# Mutations at the interface of a nanobody with a Nitrososphaerota ferredoxin

The surface covered by the nanobody on its target, a ferredoxin from Nitrososphaerota, comprised two helical stretches and their adjoining loops. Isoleucines, cysteines and a proline offered nonpolar contacts, bordered by acidic residues and lysines. All structures and outcomes described here were computed, and none was measured experimentally.

Target sequence: MGRKTKNVSPEPKKNHQNSQSKAFDHNLSVDVDESLCIGCCSCEIIAPKVFTIDKLKMINPKSHVHNQYGASYEKIMDAAETCPTKAIQVGERKSGKKIFPR

Starting nanobody sequence: QVQLQESGGGLVQAGGSLRLSCAASEHTDNLIFKGWFRQAPGKEREFVAAIILIIDRAYYADSVKGRFTISRDNAKRTQYLQMSSLKPEDTAVYYCAAEELHVEPGTPYVKMYWGQGTQVTVSS

Folding the sequences together gives this model.
């Protein structure tokens, strides 16, 4: 029952579609605190369409967010909760309310 | 220090199946993940599949979803990669890998451990 027959979702405005494919429409803001990030691979493994490790630096690779809308709420929270240094910050986009770390 | 040993590689025709095994030499409580990467000739090593241990959940590269299944035998410190519907593009050396969190006096850091690799060759 996930199919919709409505014709009201044509091409969206270009506000957010230009950054990346918008696969999920949640109210989350996701960021990585590079001072806390120790370069573990878990976030990229869990949500590779959101996080990438900056391997081009090679000296001290850090995770960064390349698509705010690349994974479900659950995968983003899984990545944030598994990060060993709690470097992933999650908030509500519209309100600025902090969701994680708690 | 954990040591990882793969087995189960070989030659298989397209459409076939193989099961890879990865045995760990010792138990450790400080692994972040355990899983598989692969490297084809002339390409960079790429992620295939892993279990994130603190949440006990499996994750897969898009290129293998629906064809590969990772599982483990908790009693034997062994992880398996069941590969089905194999394609020539799956030809690679497959590496078992684990990432360990080290909490020392000072700043924590991670260290990746690799097995020696097992060749998988998928003939057309």
């Amino acid at each position: 029952m996930g199919r919709k027959t409505k014709n009201v979702s044509p091409e969206p405005k270009k506000n957010h579609q230009n950054s990346q494919s918008k696969a999920f429409d949640h109210n989350l803001s996701v960021d990585v605190d590079e001072s806390l990030c120790i370069g573990c691979c878990s976030c990229e493994i869990i949500a590779p369409k959101v996080f990438t490790i900056d391997k081009l630096k090679m000296i001290n690779p850090k995770s960064h967010v390349h698509n705010q809308y690349g994974a479900s709420y659950e995968k983003i929270m899984d990545a944030a909760e598994t990060c060993p240094t709690k470097a992933i910050q999650v908030g509500e986009r519209k309100s600025g309310k902090k969701i994680f770390p708690r | 220090q954990v040591q990882l040993q793969e087995s189960g590689g070989g030659l298989v025709q397209a459409g076939g199946s193989l099961r890879l095994s990865c045995a760990a030499s010792e138990h450790t409580d400080n692994l972040i993940f355990k899983g598989w990467f692969r490297q084809a000739p002339g390409k960079e090593r790429e992620f295939v599949a892993a279990i994130i241990l603190i949440i006990d959940r499996a994750y897969y590269a898009d290129s293998v979803k629906g064809r590969f299944t990772i599982s483990r035998d908790n009693a034997k410190r062994t992880q398996y990669l069941q590969m089905s519907s194999l394609k020539p593009e799956d030809t690679a050396v497959y590496y078992c890998a684990a990432e360990e969190l080290h909490v020392e006096p000072g700043t924590p850091y991670v260290k990746m451990y690799w097995g020696q690799g097992t060749q998988v060759t998928v003939s057309s």

Residues were numbered sequentially along each chain, without an antibody numbering scheme. The binder met the target through all three complementarity-determining regions (CDRs) and part of its framework. Each mutant was made from, and compared with, the best design so far, termed the incumbent.

## The CDR2 flank and the target helices

The first mutation, p.Arg57Met, replaced a CDR2 arginine that formed a salt bridge with target Asp78. Predicted affinity fell. Methionine made no persistent contact with the target, probably because it offers length and flexibility but no charge to attract a carboxylate.

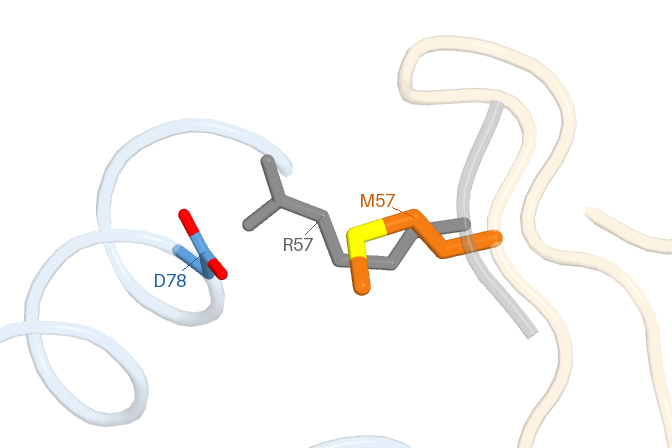
Close-up of p.Arg57Met near target Asp78, with the old side chain in gray, the new one in orange and the target in blue. The close-ups each come from a single predicted structure, whose polar contacts are dashed; some don't hold up in repeat predictions, and the text doesn't count them.

In p.Arg57Tyr, the same partner of target Asp78 became aromatic. This mutant scored far below the incumbent and could not be placed reliably on the target. Tyrosine can donate a hydrogen bond, but its neutral, rigid ring was presumably a poor substitute for a flexible cation.

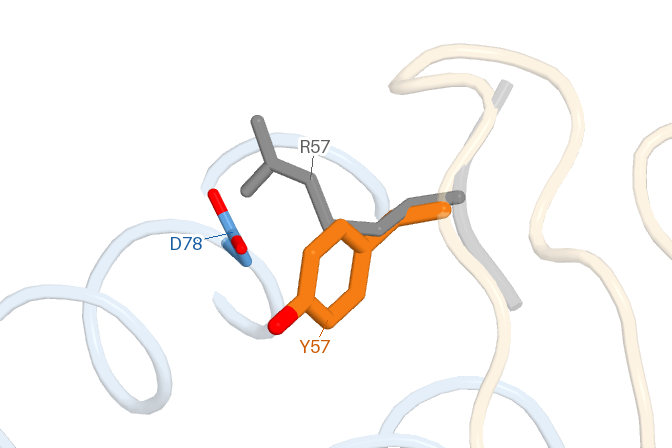
The p.Arg57Tyr mutant laid onto the incumbent's pose, beside target Asp78.

The next mutant combined p.Tyr59Met in CDR2 with p.Glu99Tyr in CDR3. Tyr59 had rested against target Ile45 and Ile46 and hydrogen-bonded to Asp78, while Glu99 had touched target Cys40 and hydrogen-bonded to the backbone of Cys41. The modelled interaction became much weaker. The binder adopted a different pose, with Met59 against target Glu44 and Ile45, and Tyr99 against target Pro61. Losing the hydrogen bonds may have released the original orientation, although neither mutation was tested alone.

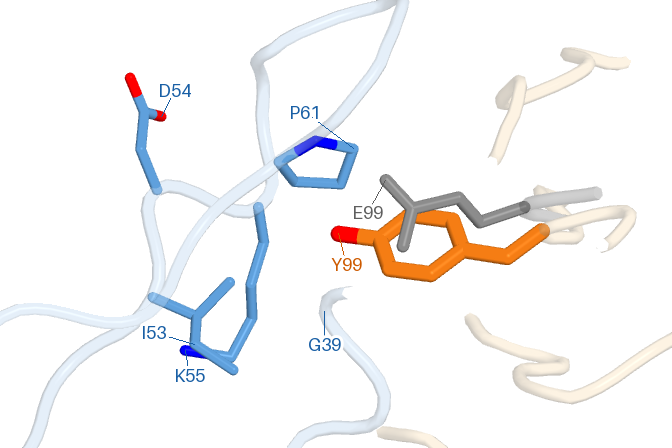
The p.Glu99Tyr site near target Gly39, Lys55 and Pro61, with the old binder laid onto the new pose.

## Contacts with the target loops and neighbouring helices

Two CDR3 mutations, p.Leu101Met and p.Tyr109Val, altered a leucine lying against target Pro84 and a tyrosine that only grazed target Ile38. Their predicted effect was negative. Both replacements kept the same partners, so the contacts did not explain the decline.

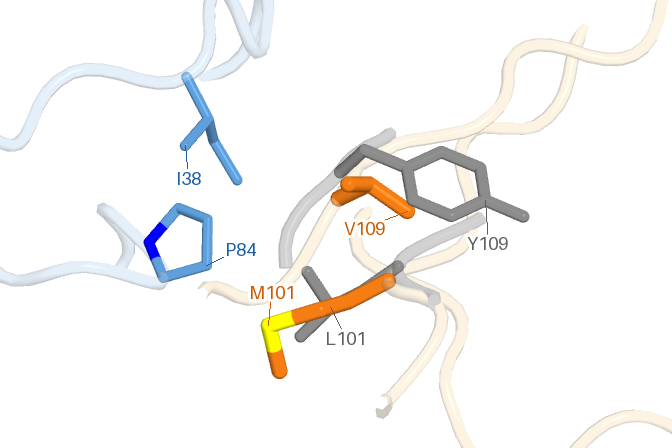
The p.Leu101Met and p.Tyr109Val mutations with target Ile38 and Pro84.

With p.Tyr59Leu, the tyrosine spanning target Ile45, Ile46 and Asp78 was changed on its own. Predicted affinity decreased sharply, and no dependable pose emerged. Hydrophobicity alone seemed insufficient here, as leucine has neither the flat ring nor the hydroxyl of tyrosine.

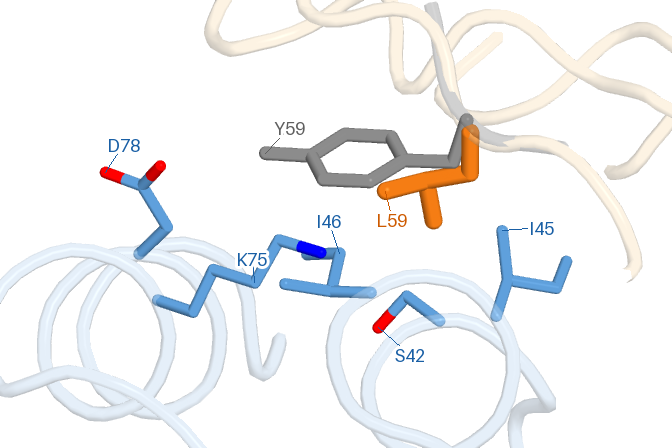
The p.Tyr59Leu mutant superimposed on the incumbent's pose, near target Ile45, Ile46 and Asp78.

In CDR1, p.Ile32Lys put a charged side chain in place of an isoleucine that touched target Cys40. The mutant scored below the incumbent. Lys32 nevertheless kept that contact, reached target Pro84, and hydrogen-bonded to target Ser42 and the backbone of Thr82. These additions may not have repaid the cost of stripping water from its ammonium group.

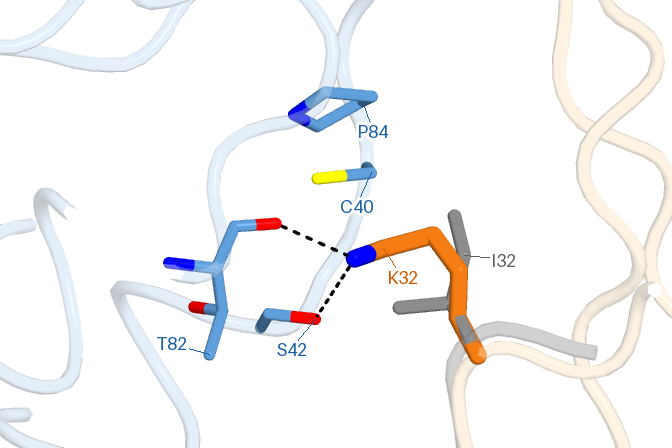
The p.Ile32Lys mutation among target Cys40, Ser42, Thr82 and Pro84.

A larger ring was introduced by p.Tyr59Trp, where tyrosine had met target Ile45, Ile46 and Asp78. The predicted effect was strongly negative, and the binder's placement became uncertain. The indole was perhaps too bulky for the site, and its hydrogen-bond donor points differently from a tyrosine hydroxyl.

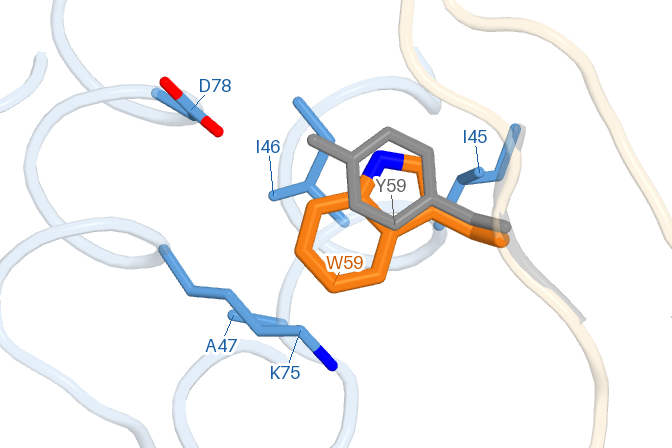
The p.Tyr59Trp mutant laid onto the incumbent's pose, with target Ile45, Ile46, Lys75 and Asp78.

The mutation p.Tyr59His offered those same target residues a smaller, polar ring. Predicted affinity decreased. His59 touched target Ile46 and Lys75 but lacked the Ile45 contact and the bond to Asp78. Binder Ala50, Ile52 and Ile55 also lost contact with target Ile45, Ser42 and Thr82, respectively. Together, the substitutions suggested that tyrosine's shape and reach let it serve the nonpolar patch and the carboxylate at once.

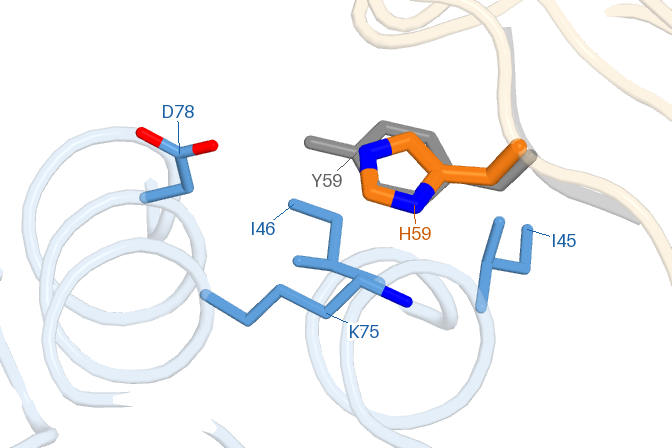
The p.Tyr59His mutation beside target Ile45, Ile46, Lys75 and Asp78.

Aromatic residues replaced two isoleucines in p.Ile32Trp and p.Ile54Tyr, at positions touching target Cys40 and Thr82, respectively. The modelled interaction weakened greatly. Trp32 lay against target Cys40 and Ser42, and Tyr54 touched Thr82 and hydrogen-bonded to its backbone, but binder Ile55 parted from target Asp78. The added bulk may have disturbed the seating of CDR2.

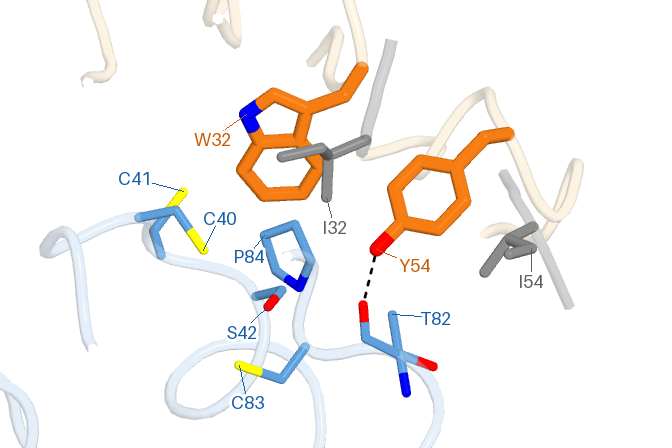
The p.Ile32Trp and p.Ile54Tyr mutations near target Cys40, Ser42 and Thr82.

In CDR3, p.Pro108Ile and p.Val110Asn changed a proline that brushed target Ile38 and a valine that lay on Ile38 and Cys40. Predicted affinity fell. Ile108 reached target Thr85, Asn110 kept the valine's partners, and binder Ile32 gained contact with target Pro84. A polar amide on a nonpolar patch, or the loss of proline's rigidity, could have been responsible.

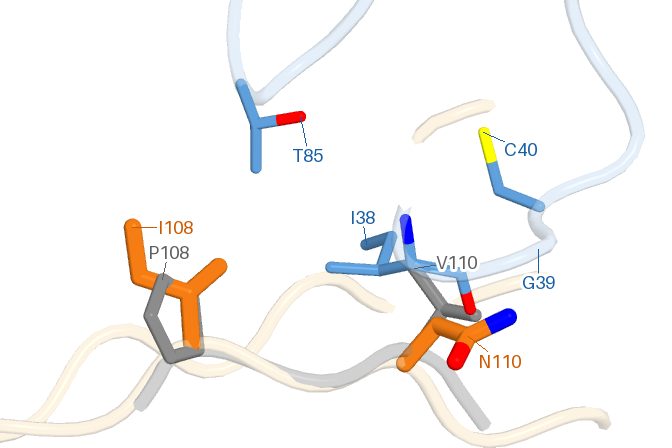
The p.Pro108Ile and p.Val110Asn mutations with target Ile38, Gly39, Cys40 and Thr85.

The pair p.Glu99Ser and p.Leu101Phe shortened the residue engaging target Cys40 and Cys41 and enlarged the one on target Pro84. This mutant scored far below the incumbent, which was still the starting design. No trustworthy pose was obtained. Serine may have been too short to reach the target backbone, or phenylalanine too large for its site.

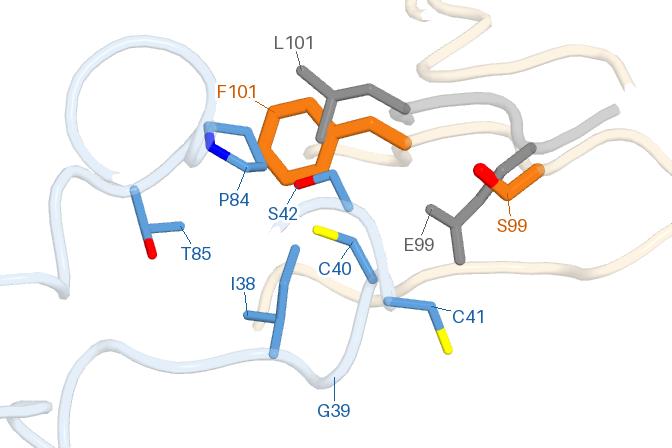
The p.Glu99Ser and p.Leu101Phe mutations with target Cys40, Cys41 and Pro84.

A single hydroxyl was added by p.Phe33Tyr to the CDR1 ring resting on target Ile45. Predicted affinity rose, and the mutant became the incumbent. Tyr33 retained that contact and also reached target Cys41, while binder Ile52 lost contact with target Ser42. The longer side chain probably filled the space beside this helix more completely.

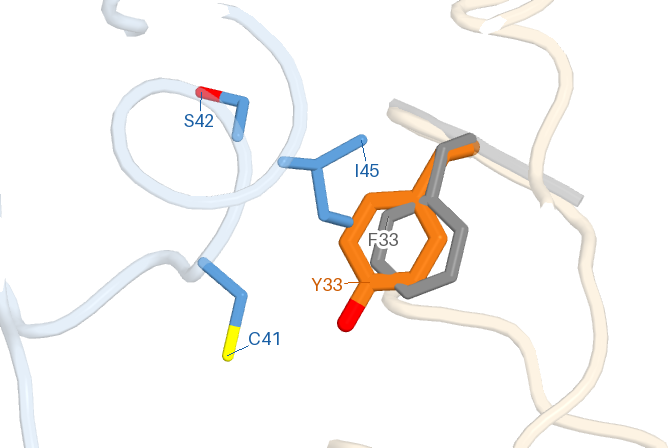
The p.Phe33Tyr mutation beside target Cys41, Ser42 and Ile45.

## CDR2 along the acidic helix

In the new incumbent, Arg57 formed salt bridges with target Glu74 and Asp78, whereas Thr107 in CDR3 had no stable target partner. The mutations p.Arg57Lys and p.Thr107Gly were made together. The modelled interaction became stronger, and both were carried forward. Lys57 kept the salt bridges and also lay against Asp78. Binder Tyr59 exchanged target Ile45 for Lys75, and binder Ala50 and Ile55 lost target Ile45 and Thr82, respectively. Retaining the charge plausibly distinguished lysine from methionine and tyrosine at position 57, but the gain could not be assigned to either mutation.

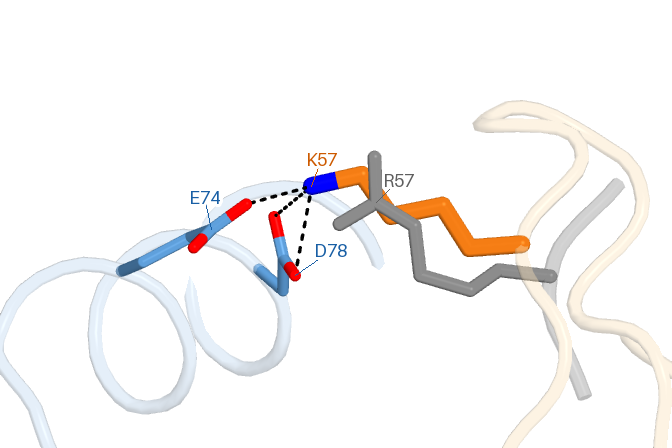
The p.Arg57Lys mutation with target Glu74 and Asp78.

Another mutant carried p.Ile32Pro, p.Ile54Val, p.Tyr59Ser and p.Leu101Arg. Ile32 had touched target Cys40 and Pro84, Ile54 had skimmed target Thr82, Tyr59 had engaged target Ile46, Lys75 and Asp78, and Leu101 had covered target Pro84. Predicted affinity fell steeply, and the pose was unresolved. Removal of Tyr59 was a likely contributor, given the earlier single mutants, though the other changes may have added to the loss.

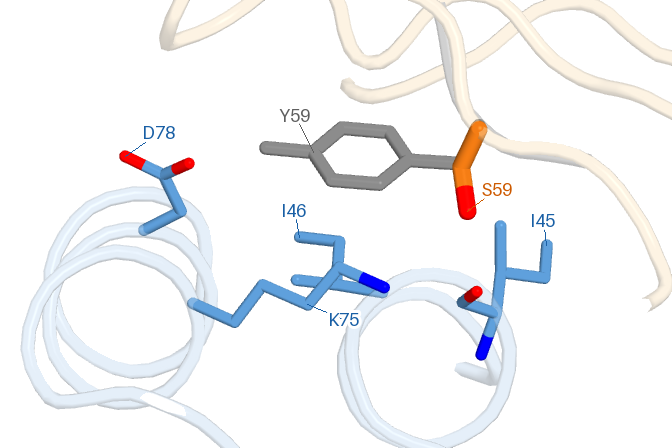
The p.Tyr59Ser site near target Ile45, Ile46, Lys75 and Asp78, with the mutant laid onto the incumbent's pose.

The mutations p.Lys34Met, p.Leu53Arg, p.Ile54Lys and p.Ile55Leu were also introduced as a group. Lys34 and Leu53 had no lasting target contact, Ile54 lightly touched target Thr82, and Ile55 rested on target Asp78. The predicted effect was positive, and all four entered the incumbent. Lys54 hydrogen-bonded to the backbone of target Glu81, Leu55 stayed on Asp78, and Met34 and Arg53 found no steady partner. Binder Lys57 kept its salt bridges but no longer lay against Asp78, and binder Tyr59 left target Lys75. The new bond and a more positive CDR2 may have suited this acidic helix, although no mutation was isolated.

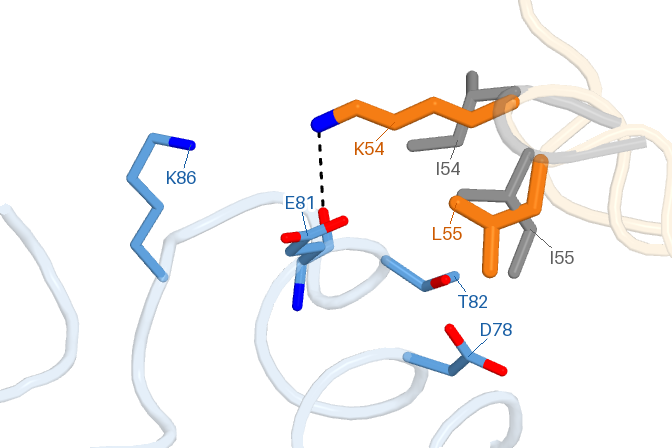
The p.Ile54Lys and p.Ile55Leu mutations near target Asp78, Glu81, Thr82 and Lys86.

## The junction between the helices

Binder Ile52 bridged the helices by touching target Ile46 and Thr82, and p.Ile52Asn made it polar. Predicted affinity decreased markedly. Asn52 hydrogen-bonded to Thr82 but gave up the nonpolar contacts, which suggested that packing mattered more here than an extra polar bond.

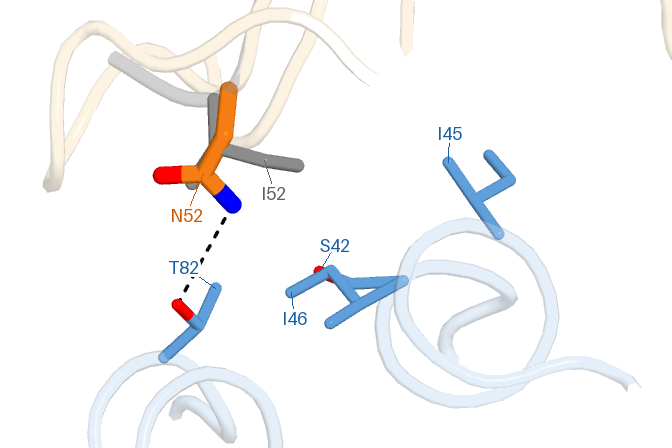
The p.Ile52Asn mutation among target Ser42, Ile45, Ile46 and Thr82.

Rings were introduced by p.Ile52His and p.Val110Phe, the first in place of the contact with target Ile46 and Thr82, the second in place of that with target Ile38 and Cys40. The mutant scored far below the incumbent, and its orientation could not be established. Either ring might have crowded a site that had accommodated a compact aliphatic group.

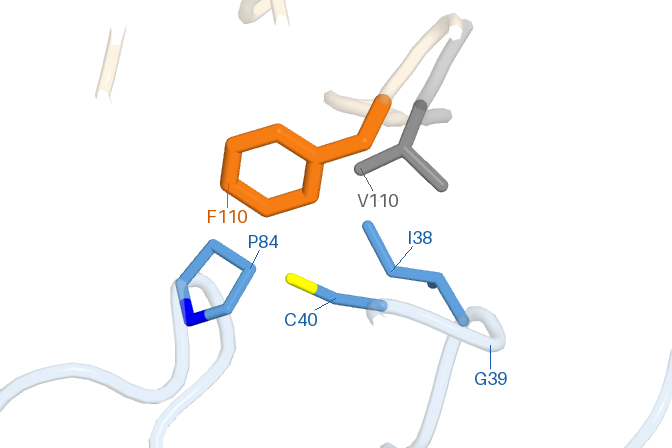
The p.Val110Phe site near target Ile38, Cys40 and Pro84, with the mutant laid onto the incumbent's pose.

The mutation p.Ile52Val removed one carbon from the side chain touching target Ile46 and Thr82. Predicted affinity was essentially unchanged, and the incumbent was retained. Val52 kept these partners, consistent with a preference for a branched nonpolar residue. In the framework, binder Phe37 met target Leu56, and binder Glu44 packed and formed a salt bridge with target Lys57, without evident net benefit.

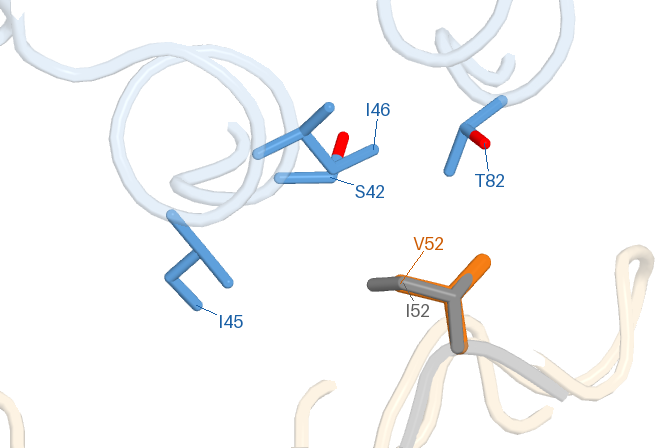
The p.Ile52Val mutation among target Ser42, Ile45, Ile46 and Thr82.

## The interface as a whole

The best design carried p.Phe33Tyr, p.Lys34Met, p.Leu53Arg, p.Ile54Lys, p.Ile55Leu, p.Arg57Lys and p.Thr107Gly. It scored far above the starting nanobody, and its interface was predicted with confidence.

Final sequence: QVQLQESGGGLVQAGGSLRLSCAASEHTDNLIYMGWFRQAPGKEREFVAAIIRKLDKAYYADSVKGRFTISRDNAKRTQYLQMSSLKPEDTAVYYCAAEELHVEPGGPYVKMYWGQGTQVTVSS

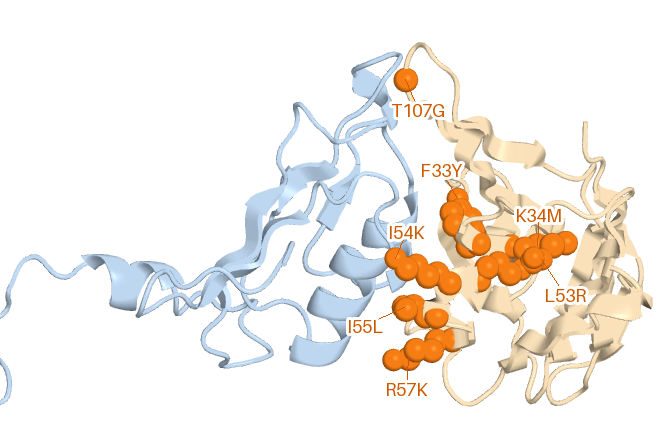
The final complex, with the target in pale blue, the binder in pale orange and side chains that differ from the start as orange spheres.

The predictions favored a binder that matched the target's nonpolar patches with compact side chains: isoleucine or valine at position 52 against target Ile46 and Thr82, and Ile32, Leu101 and Val110 over the target's loop residues Ile38, Cys40 and Pro84. Tyrosine was preferred to phenylalanine at binder position 33, and to every alternative tried at 59, where it combined packing with a hydrogen bond to target Asp78. The acidic helix favored a cation at binder position 57, facing target Glu74 and Asp78. Binder Lys54 and Glu99 supplied hydrogen bonds to the target backbone, although these positions, like 101 and 110, were changed only in combinations.

The predictions disfavored neutralizing position 57, replacing Tyr59, and placing polar or charged side chains at 32 or 52. Combinations that put larger aromatic residues at 32, 54, 99, 101 or 110 also fared poorly. New hydrogen bonds or extra contacts were not, by themselves, a reliable sign of higher predicted affinity.